The target is a histidine phosphatase family protein.

Target sequence: MAVIYLIRHAQASFGARDYDKLSALGEQQAAQLGQTLKDVQPTIVLSGSMRRHQQTASLAGFTAEVDPGYDEFDHQEVIVAHKPAYKRHAVMVADLARRGSPKRAFQEMFSAATQRWVDGGDGYTESFAAFCERSESAVRRTAGQLGKGETALVFTSGGPIAAVTSRLLSGGDGLWTKLNPVTINTAITKVVSGRGGLTVVSYNEHVHLGADLLTYR

Starting minibinder: SEERERAYREADEILDVLFPQAKQARADGDRAKGFGVLDQIAQTFRDAFPYTGHNYTRDDAAFFVFPLA

The two are predicted to dock like this:
Amino acid sequence: MAVIYLIRHAQASFGARDYDKLSALGEQQAAQLGQTLKDVQPTIVLSGSMRRHQQTASLAGFTAEVDPGYDEFDHQEVIVAHKPAYKRHAVMVADLARRGSPKRAFQEMFSAATQRWVDGGDGYTESFAAFCERSESAVRRTAGQLGKGETALVFTSGGPIAAVTSRLLSGGDGLWTKLNPVTINTAITKVVSGRGGLTVVSYNEHVHLGADLLTYR
Amino acid sequence: SEERERAYREADEILDVLFPQAKQARADGDRAKGFGVLDQIAQTFRDAFPYTGHNYTRDDAAFFVFPLA
Repeated sequence: MAVIYLIRHAQASFGARDYDKLSALGEQQAAQLGQTLKDVQPTIVLSGSMRRHQQTASLAGFTAEVDPGYDEFDHQEVIVAHKPAYKRHAVMVADLARRGSPKRAFQEMFSAATQRWVDGGDGYTESFAAFCERSESAVRRTAGQLGKGETALVFTSGGPIAAVTSRLLSGGDGLWTKLNPVTINTAITKVVSGRGGLTVVSYNEHVHLGADLLTYR
Repeated sequence: SEERERAYREADEILDVLFPQAKQARADGDRAKGFGVLDQIAQTFRDAFPYTGHNYTRDDAAFFVFPLA
């Protein structure tokens, strides 16, 4: 059997204090991931095209080739389809800030926007169904490149990992909204490729992180 | 209101320049430039939205530039 490690990128967020700490924290997560993977001899190392995917691979000690099939969904498109006025930065800031806690207001808005996308709403270049199909196609393409006993590492985001996992566990996309929110930075999801196809062996492994390195974003 | 919409348009013109600059400074690892740009974004928020009662900080600016990335 061959094994594919689907790895969520290390923490990459931006803020005055969090800018510096989250960059250092993400580097610590990636270094710890690299130590955990030091004895894994991958035949294939891939990443999505986003900078955070590539940086996580590099800091973990690997050189990844880019496969855009592992890219996260377009968060901005999802937001704007739900609230078209939010393509204007000033409108979004003013609307969310007057709700007391801008961060919480943003999260609630983004959750609603994402649910509209999952439910099959209009106005998307990439529908939720198309995103899930792209993610599954990417993992099947990777599996097709692996021989018996070989290992692939894939540095990606929570969205593609949840899409692949939902399809392999349930045959559909219905688990995505339960799986995506709990993905942990640098967590490992293992998929084995064998005679019976693809099987999820584990989801969201994070034992390599201590409590001080454990983040969901 | 017409006054509020004018403030939004003026802020958008400024933010359309500053948001990419903040993103580029992060990509370059240029902390001093990044913080300077975020301070300008925060000031733009304060100038444009005084009626919200919110005291926009550098952290607020960073959050709106990078809410998920």

Every structure here was computed, and every verdict on binding was predicted from those structures rather than measured.

The first round, p.Phe64Leu in the binder's third helix, ranked better and became the template, the best design so far. Phe64 had rested against target Val93, Leu96 and Pro102. Leucine kept all three and added Ala97, perhaps because its smaller, branched side chain fitted this hydrophobic patch more easily. The pose also shifted, moving binder Glu5's salt bridge from target Arg88 to Arg98.

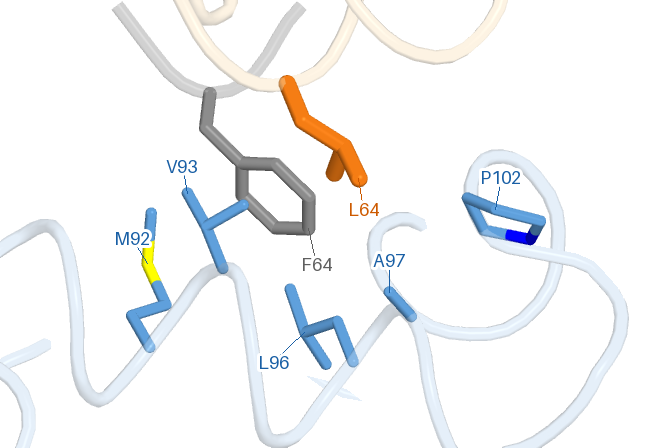
Here is p.Phe64Leu, with the old side chain gray, the new one orange, and target Met92, Val93, Leu96, Ala97 and Pro102 blue. In every panel, a dashed line is a polar contact in that particular model; the discussion ignores those that don't recur across predictions.

Round two, p.His54Phe + p.Asp59Gln, ranked far worse and was dropped. The binder's loop residue His54 had hydrogen-bonded to the backbone of target Gly100; phenylalanine stayed close but could not make that bond. Position 59, in helix 3, had no stable contact either way. The lost bond may have mattered, but neither mutation was tested alone.

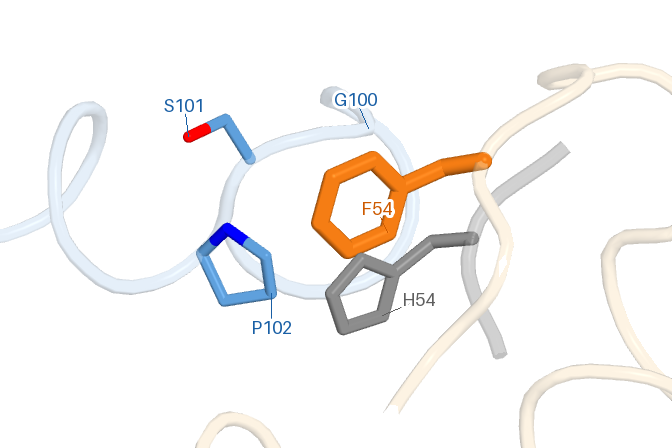
The p.His54Phe mutation is shown beside target Gly100, Ser101 and Pro102.

With p.Arg26Trp + p.Leu68Phe, round three was predicted to bind better, and both mutations entered the template. In helix 1, Trp26 traded arginine's contacts with target Tyr19 for one with Gly15. In the binder's tail, Leu68 had reached only target Phe106, whereas Phe68 also met His75, Ile79 and Phe110. Better filling of that largely hydrophobic site is a plausible reason, although the credit belongs to the pair.

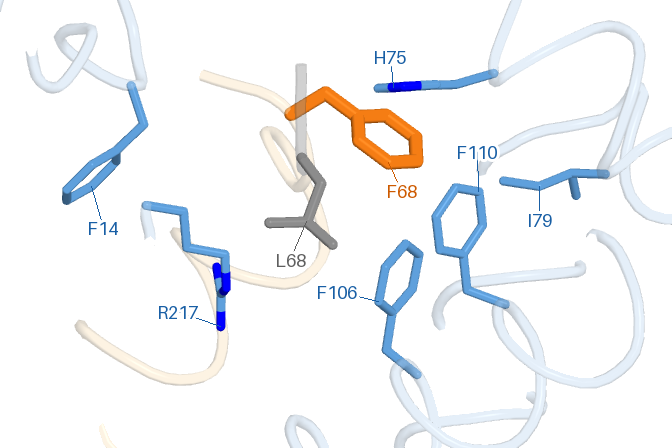
This view shows p.Leu68Phe among target His75, Ile79, Phe106 and Phe110.

In round four, p.Glu5Arg + p.Phe66Ile had a strongly negative predicted effect, so the template stood. Reversing the charge in helix 1 removed the salt bridge to target Arg98. In the tail, Ile66 touched target Ser13 instead of Gly15 and still met Phe14, but without an aromatic ring. Either change could have been responsible.

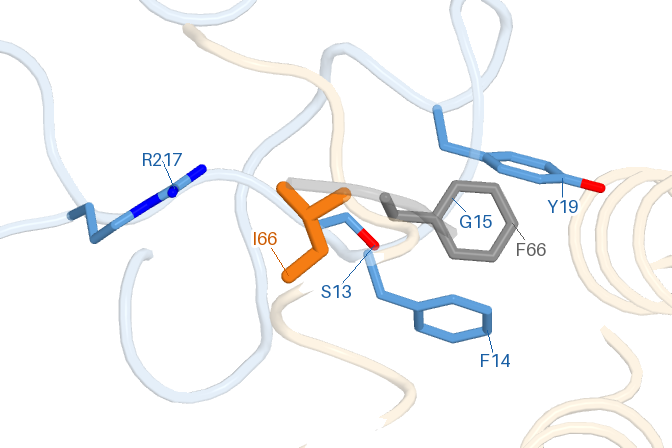
Target Ser13, Phe14 and Gly15 are drawn around p.Phe66Ile.

Round five, p.Tyr8Glu + p.Lys23Met, was less likely to bind, by the model, and was set aside. Both sites lay in helix 1. Tyr8 had covered target Ala94, Asp95 and Arg98 and hydrogen-bonded to the Val91 backbone; glutamate, lacking the broad ring, kept only Arg98. Met23 gave up lysine's hydrogen bond to target His89, and salt bridges elsewhere disappeared too.

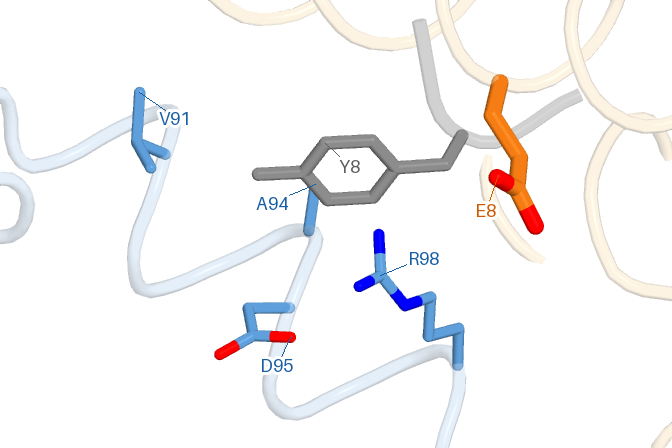
Here p.Tyr8Glu appears with target Val91, Ala94, Asp95 and Arg98.

Round six, p.Arg31Thr in helix 2, was predicted to be harmless but brought no gain, so Arg31 stayed. Neither side chain held a consistent contact with the target in this pose, which probably explains the indifference.

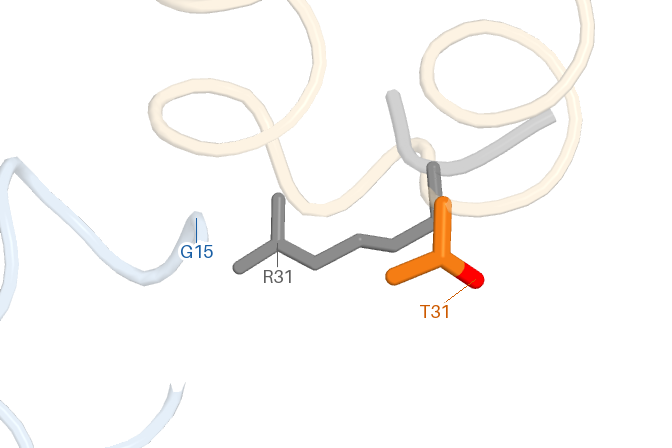
The p.Arg31Thr mutation is shown with target Gly15.

Round seven, p.Phe49Gln, ranked far worse and was discarded. From the loop after helix 2, Phe49 had leaned on target Ala94, Ala97 and Arg98. The variant could not be placed reliably, so its contacts are unknown, but a polar amide would be expected to cover those alanines poorly.

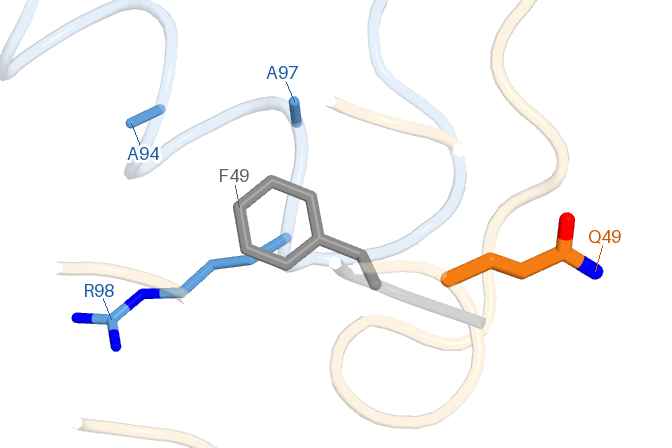
The p.Phe49Gln variant is laid onto the earlier design's pose, beside target Ala94, Ala97 and Arg98.

In round eight, p.Trp26Tyr left the ranking about the same, and the template kept tryptophan. Tyrosine preserved the contact with target Gly15 and added Phe14, suggesting that either aromatic ring could serve here.

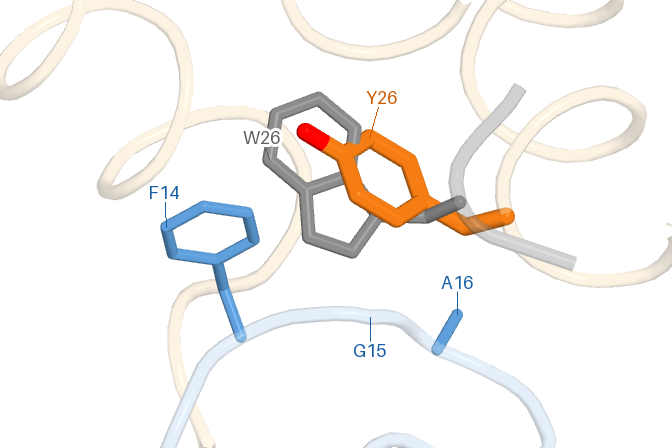
This view shows p.Trp26Tyr with target Phe14, Gly15 and Ala16.

Round nine, p.Thr52Ser, was predicted to be very harmful and was not kept. The binder's loop threonine had sat against target Arg98 and Gly100, while serine only grazed Gly100. Binder His54 also lost its hydrogen bond, and salt bridges to target Arg88 and Lys103 vanished. Threonine's extra methyl group may have helped hold the loop in shape.

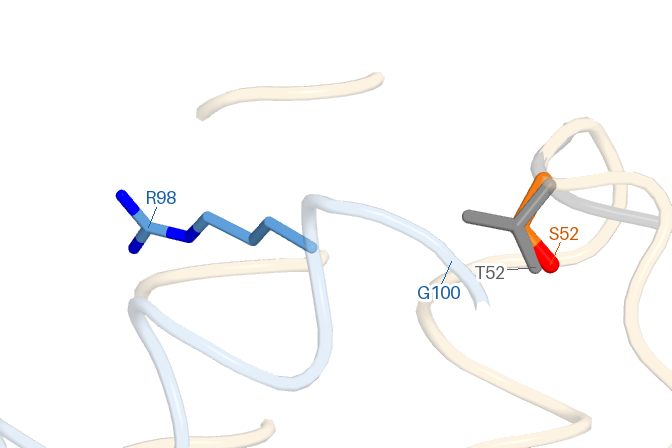
Target Arg98 and Gly100 are drawn beside p.Thr52Ser.

Round ten, p.Phe19Ile in helix 1, was more likely to bind, by the model, and became the template. Isoleucine retained phenylalanine's contacts with target His89 and Val93 and added Ala90. Nearby, binder Leu15 gained target Val93 and binder Asp16 gained target Ala90, as though the smaller side chain let the helices settle together.

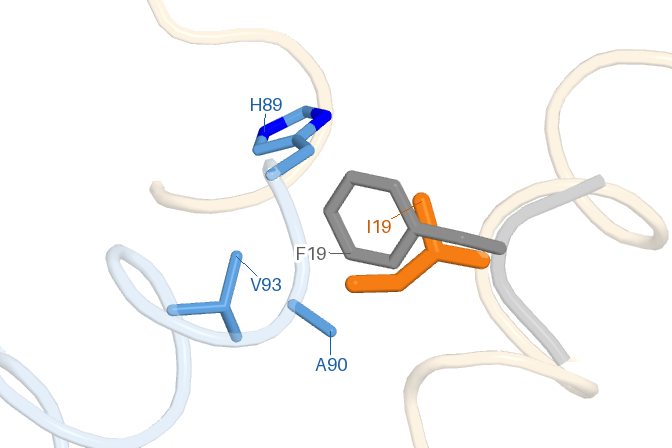
Here p.Phe19Ile appears with target His89, Ala90 and Val93.

For p.Leu15Lys, in round eleven, the predicted effect was strongly negative, and leucine stayed. From helix 1 it had nestled against target Ala90, Val93 and Ala94. The lysine variant yielded no trustworthy pose; the cost of burying a charge on that nonpolar surface is a likely explanation.

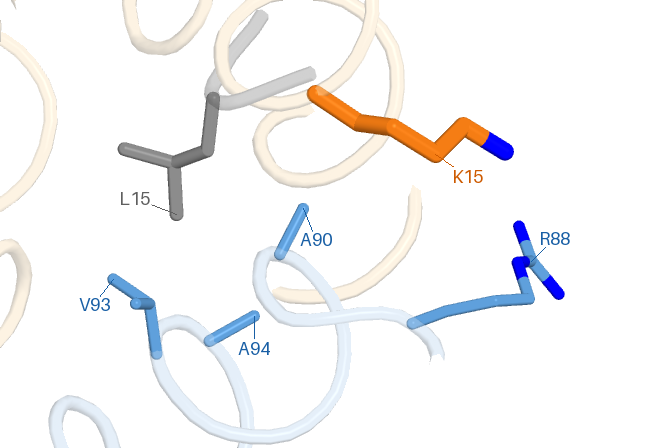
The p.Leu15Lys mutation is shown with target Arg88, Ala90, Val93 and Ala94.

Round twelve, p.Leu15Arg + p.His54Phe, was predicted to bind far worse and was rejected. Of leucine's target partners, Arg15 kept only Ala90, while Phe54 again lacked the bond to target Gly100. This fitted a dislike of charge at position 15, without separating the two effects.

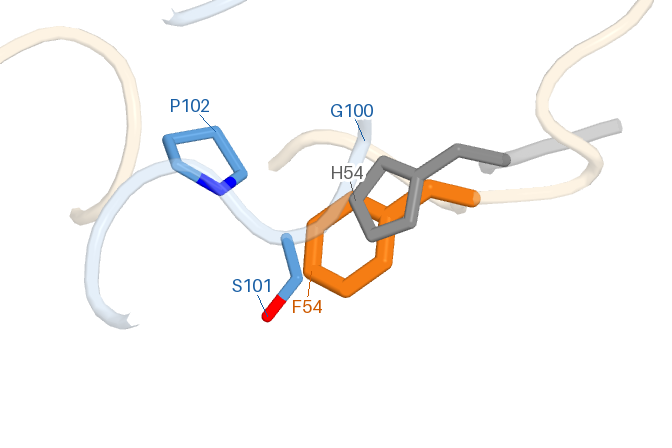
This view shows p.His54Phe from round twelve, with target Gly100, Ser101 and Pro102.

Round thirteen, p.Ala27Glu + p.His54Tyr, ranked far worse, leaving the template unchanged. In helix 1, Glu27 formed a salt bridge with target Arg51 where alanine had made no lasting contact. Tyr54 left target Gly100 for Ala97 while keeping Pro102. The pose shifted, bringing binder Arg4 near the like charge of target Arg98. A new salt bridge was therefore no guarantee of a better design.

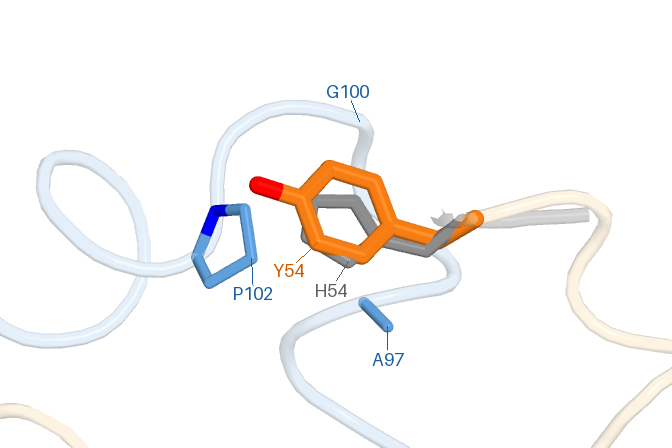
With the old binder laid onto the new pose, p.His54Tyr is shown beside target Ala97, Gly100 and Pro102.

In round fourteen, p.Phe45Val + p.Phe66Ser made binding much less likely, by the model, and neither was retained. In helix 2, Val45 held target Val93 but lost Ala97. Ser66 merely brushed target Phe14, where the ring had rested, and the pose moved. Shrinking two hydrophobic side chains together probably removed too much buried surface.

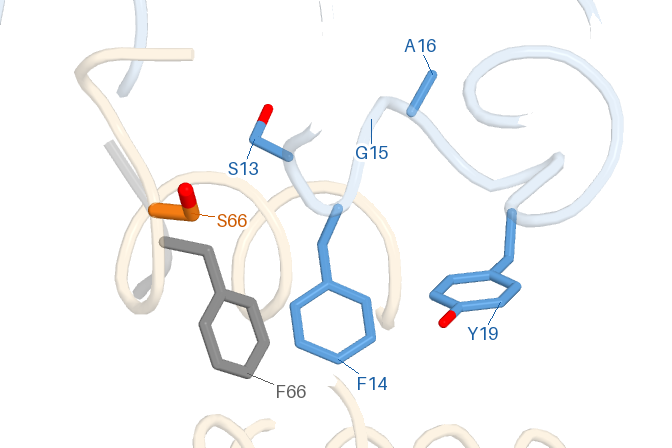
Target Ser13, Phe14, Gly15, Ala16 and Tyr19 are drawn around p.Phe66Ser.

Round fifteen, p.His54Thr, was predicted to be neutral, so histidine remained. Threonine lost target Pro102 but preserved the hydrogen bond to Gly100. Set beside the phenylalanine and tyrosine variants, this suggested a preference for a compact polar residue, though those larger rings had always come with a second mutation.

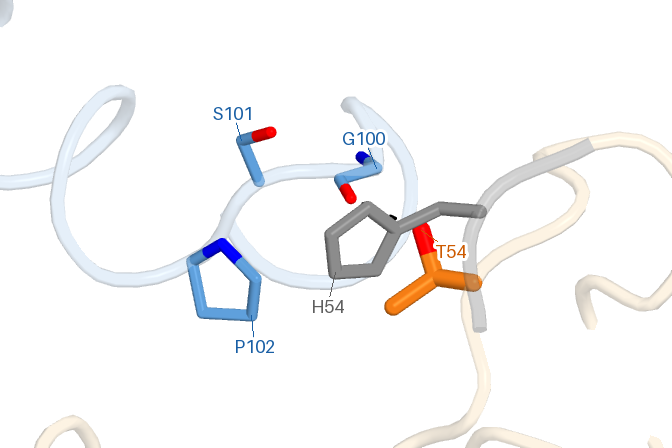
Here p.His54Thr appears with target Gly100, Ser101 and Pro102.

Round sixteen, p.Glu5Leu, ranked about level with the template and was not adopted. Leucine gave up the salt bridge to target Arg98 and found no regular partner, so that bridge appeared dispensable. Round four's decline thus more likely reflected the added positive charge, the change at position 66, or both.

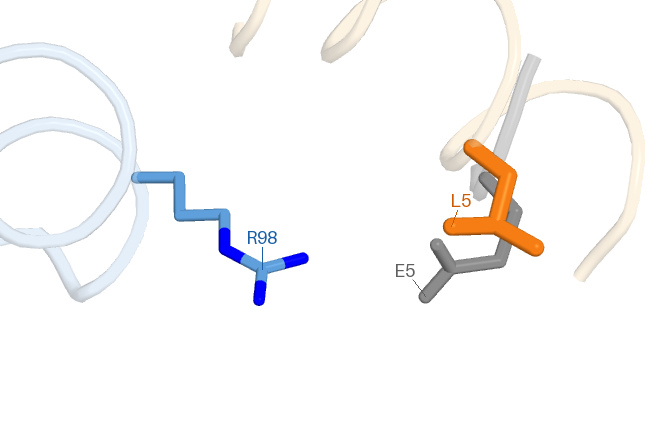
The p.Glu5Leu mutation is shown beside target Arg98.

In round seventeen, p.Asp12Val + p.Phe45Ile had essentially no predicted effect, and the template held. In helix 1, Val12 exchanged a salt bridge with target Arg88 for a nonpolar contact with Val91. Ile45 kept target Ala97 but lost Val93. Binder His54 also lost its bond to target Gly100, so that bond was not indispensable; new hydrogen bonds from binder Tyr8 and Thr52 may have compensated.

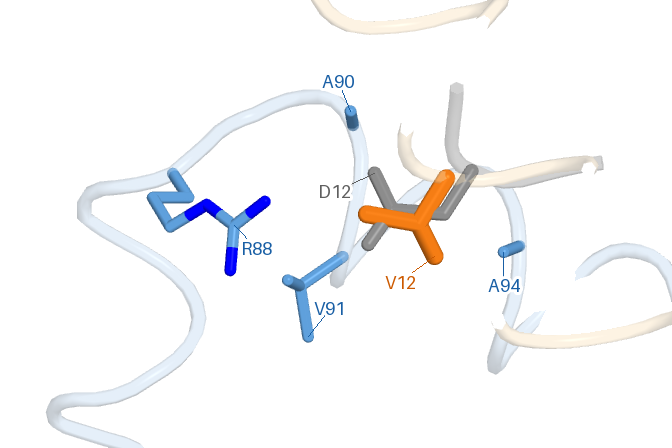
This view shows p.Asp12Val with target Arg88, Ala90, Val91 and Ala94.

The best design was therefore the template from round ten, carrying p.Phe19Ile + p.Arg26Trp + p.Phe64Leu + p.Leu68Phe. It ranked far better than the start, and its interface was predicted with confidence.

Final sequence: SEERERAYREADEILDVLIPQAKQAWADGDRAKGFGVLDQIAQTFRDAFPYTGHNYTRDDAAFLVFPFA

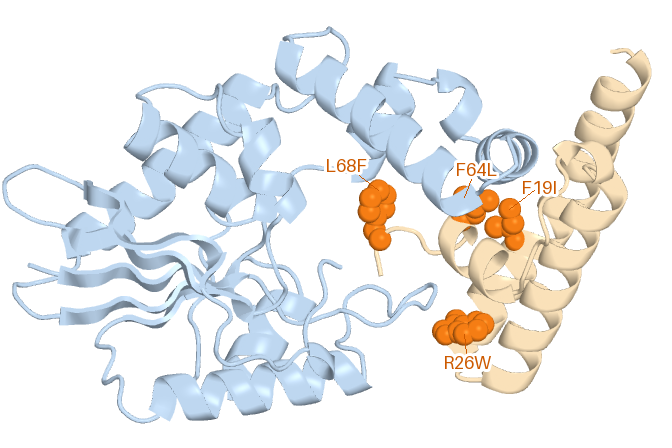
The whole final complex is shown with the target pale blue, the binder pale orange, and the side chains that differ from the start as orange spheres.

So what does this target want? The predictions favor hydrophobic cover along the target helix from His89 to Arg98, supplied by binder Leu15, Ile19, Phe45, Phe49 and Leu64, with Tyr8 alongside. At positions 19 and 64, branched aliphatic side chains ranked above phenylalanine. They also favor aromatic residues in the tail, with binder Phe68 against target His75, Ile79, Phe106 and Phe110, and binder Phe66 against target Phe14, although that evidence came from paired mutations. Binder position 26 accepted either tryptophan or tyrosine.

Beside target Gly100, the predictions favor threonine at binder position 52 and histidine or threonine at 54. Binder positions 5 and 31 offered some freedom, as did 12 and 45 when changed together to valine and isoleucine. The changes to avoid, by the model, are a positive charge at 15, glutamine at 49 and serine at 52, and, less certainly, phenylalanine or tyrosine at 54 and the loss of the rings at 8 and 66.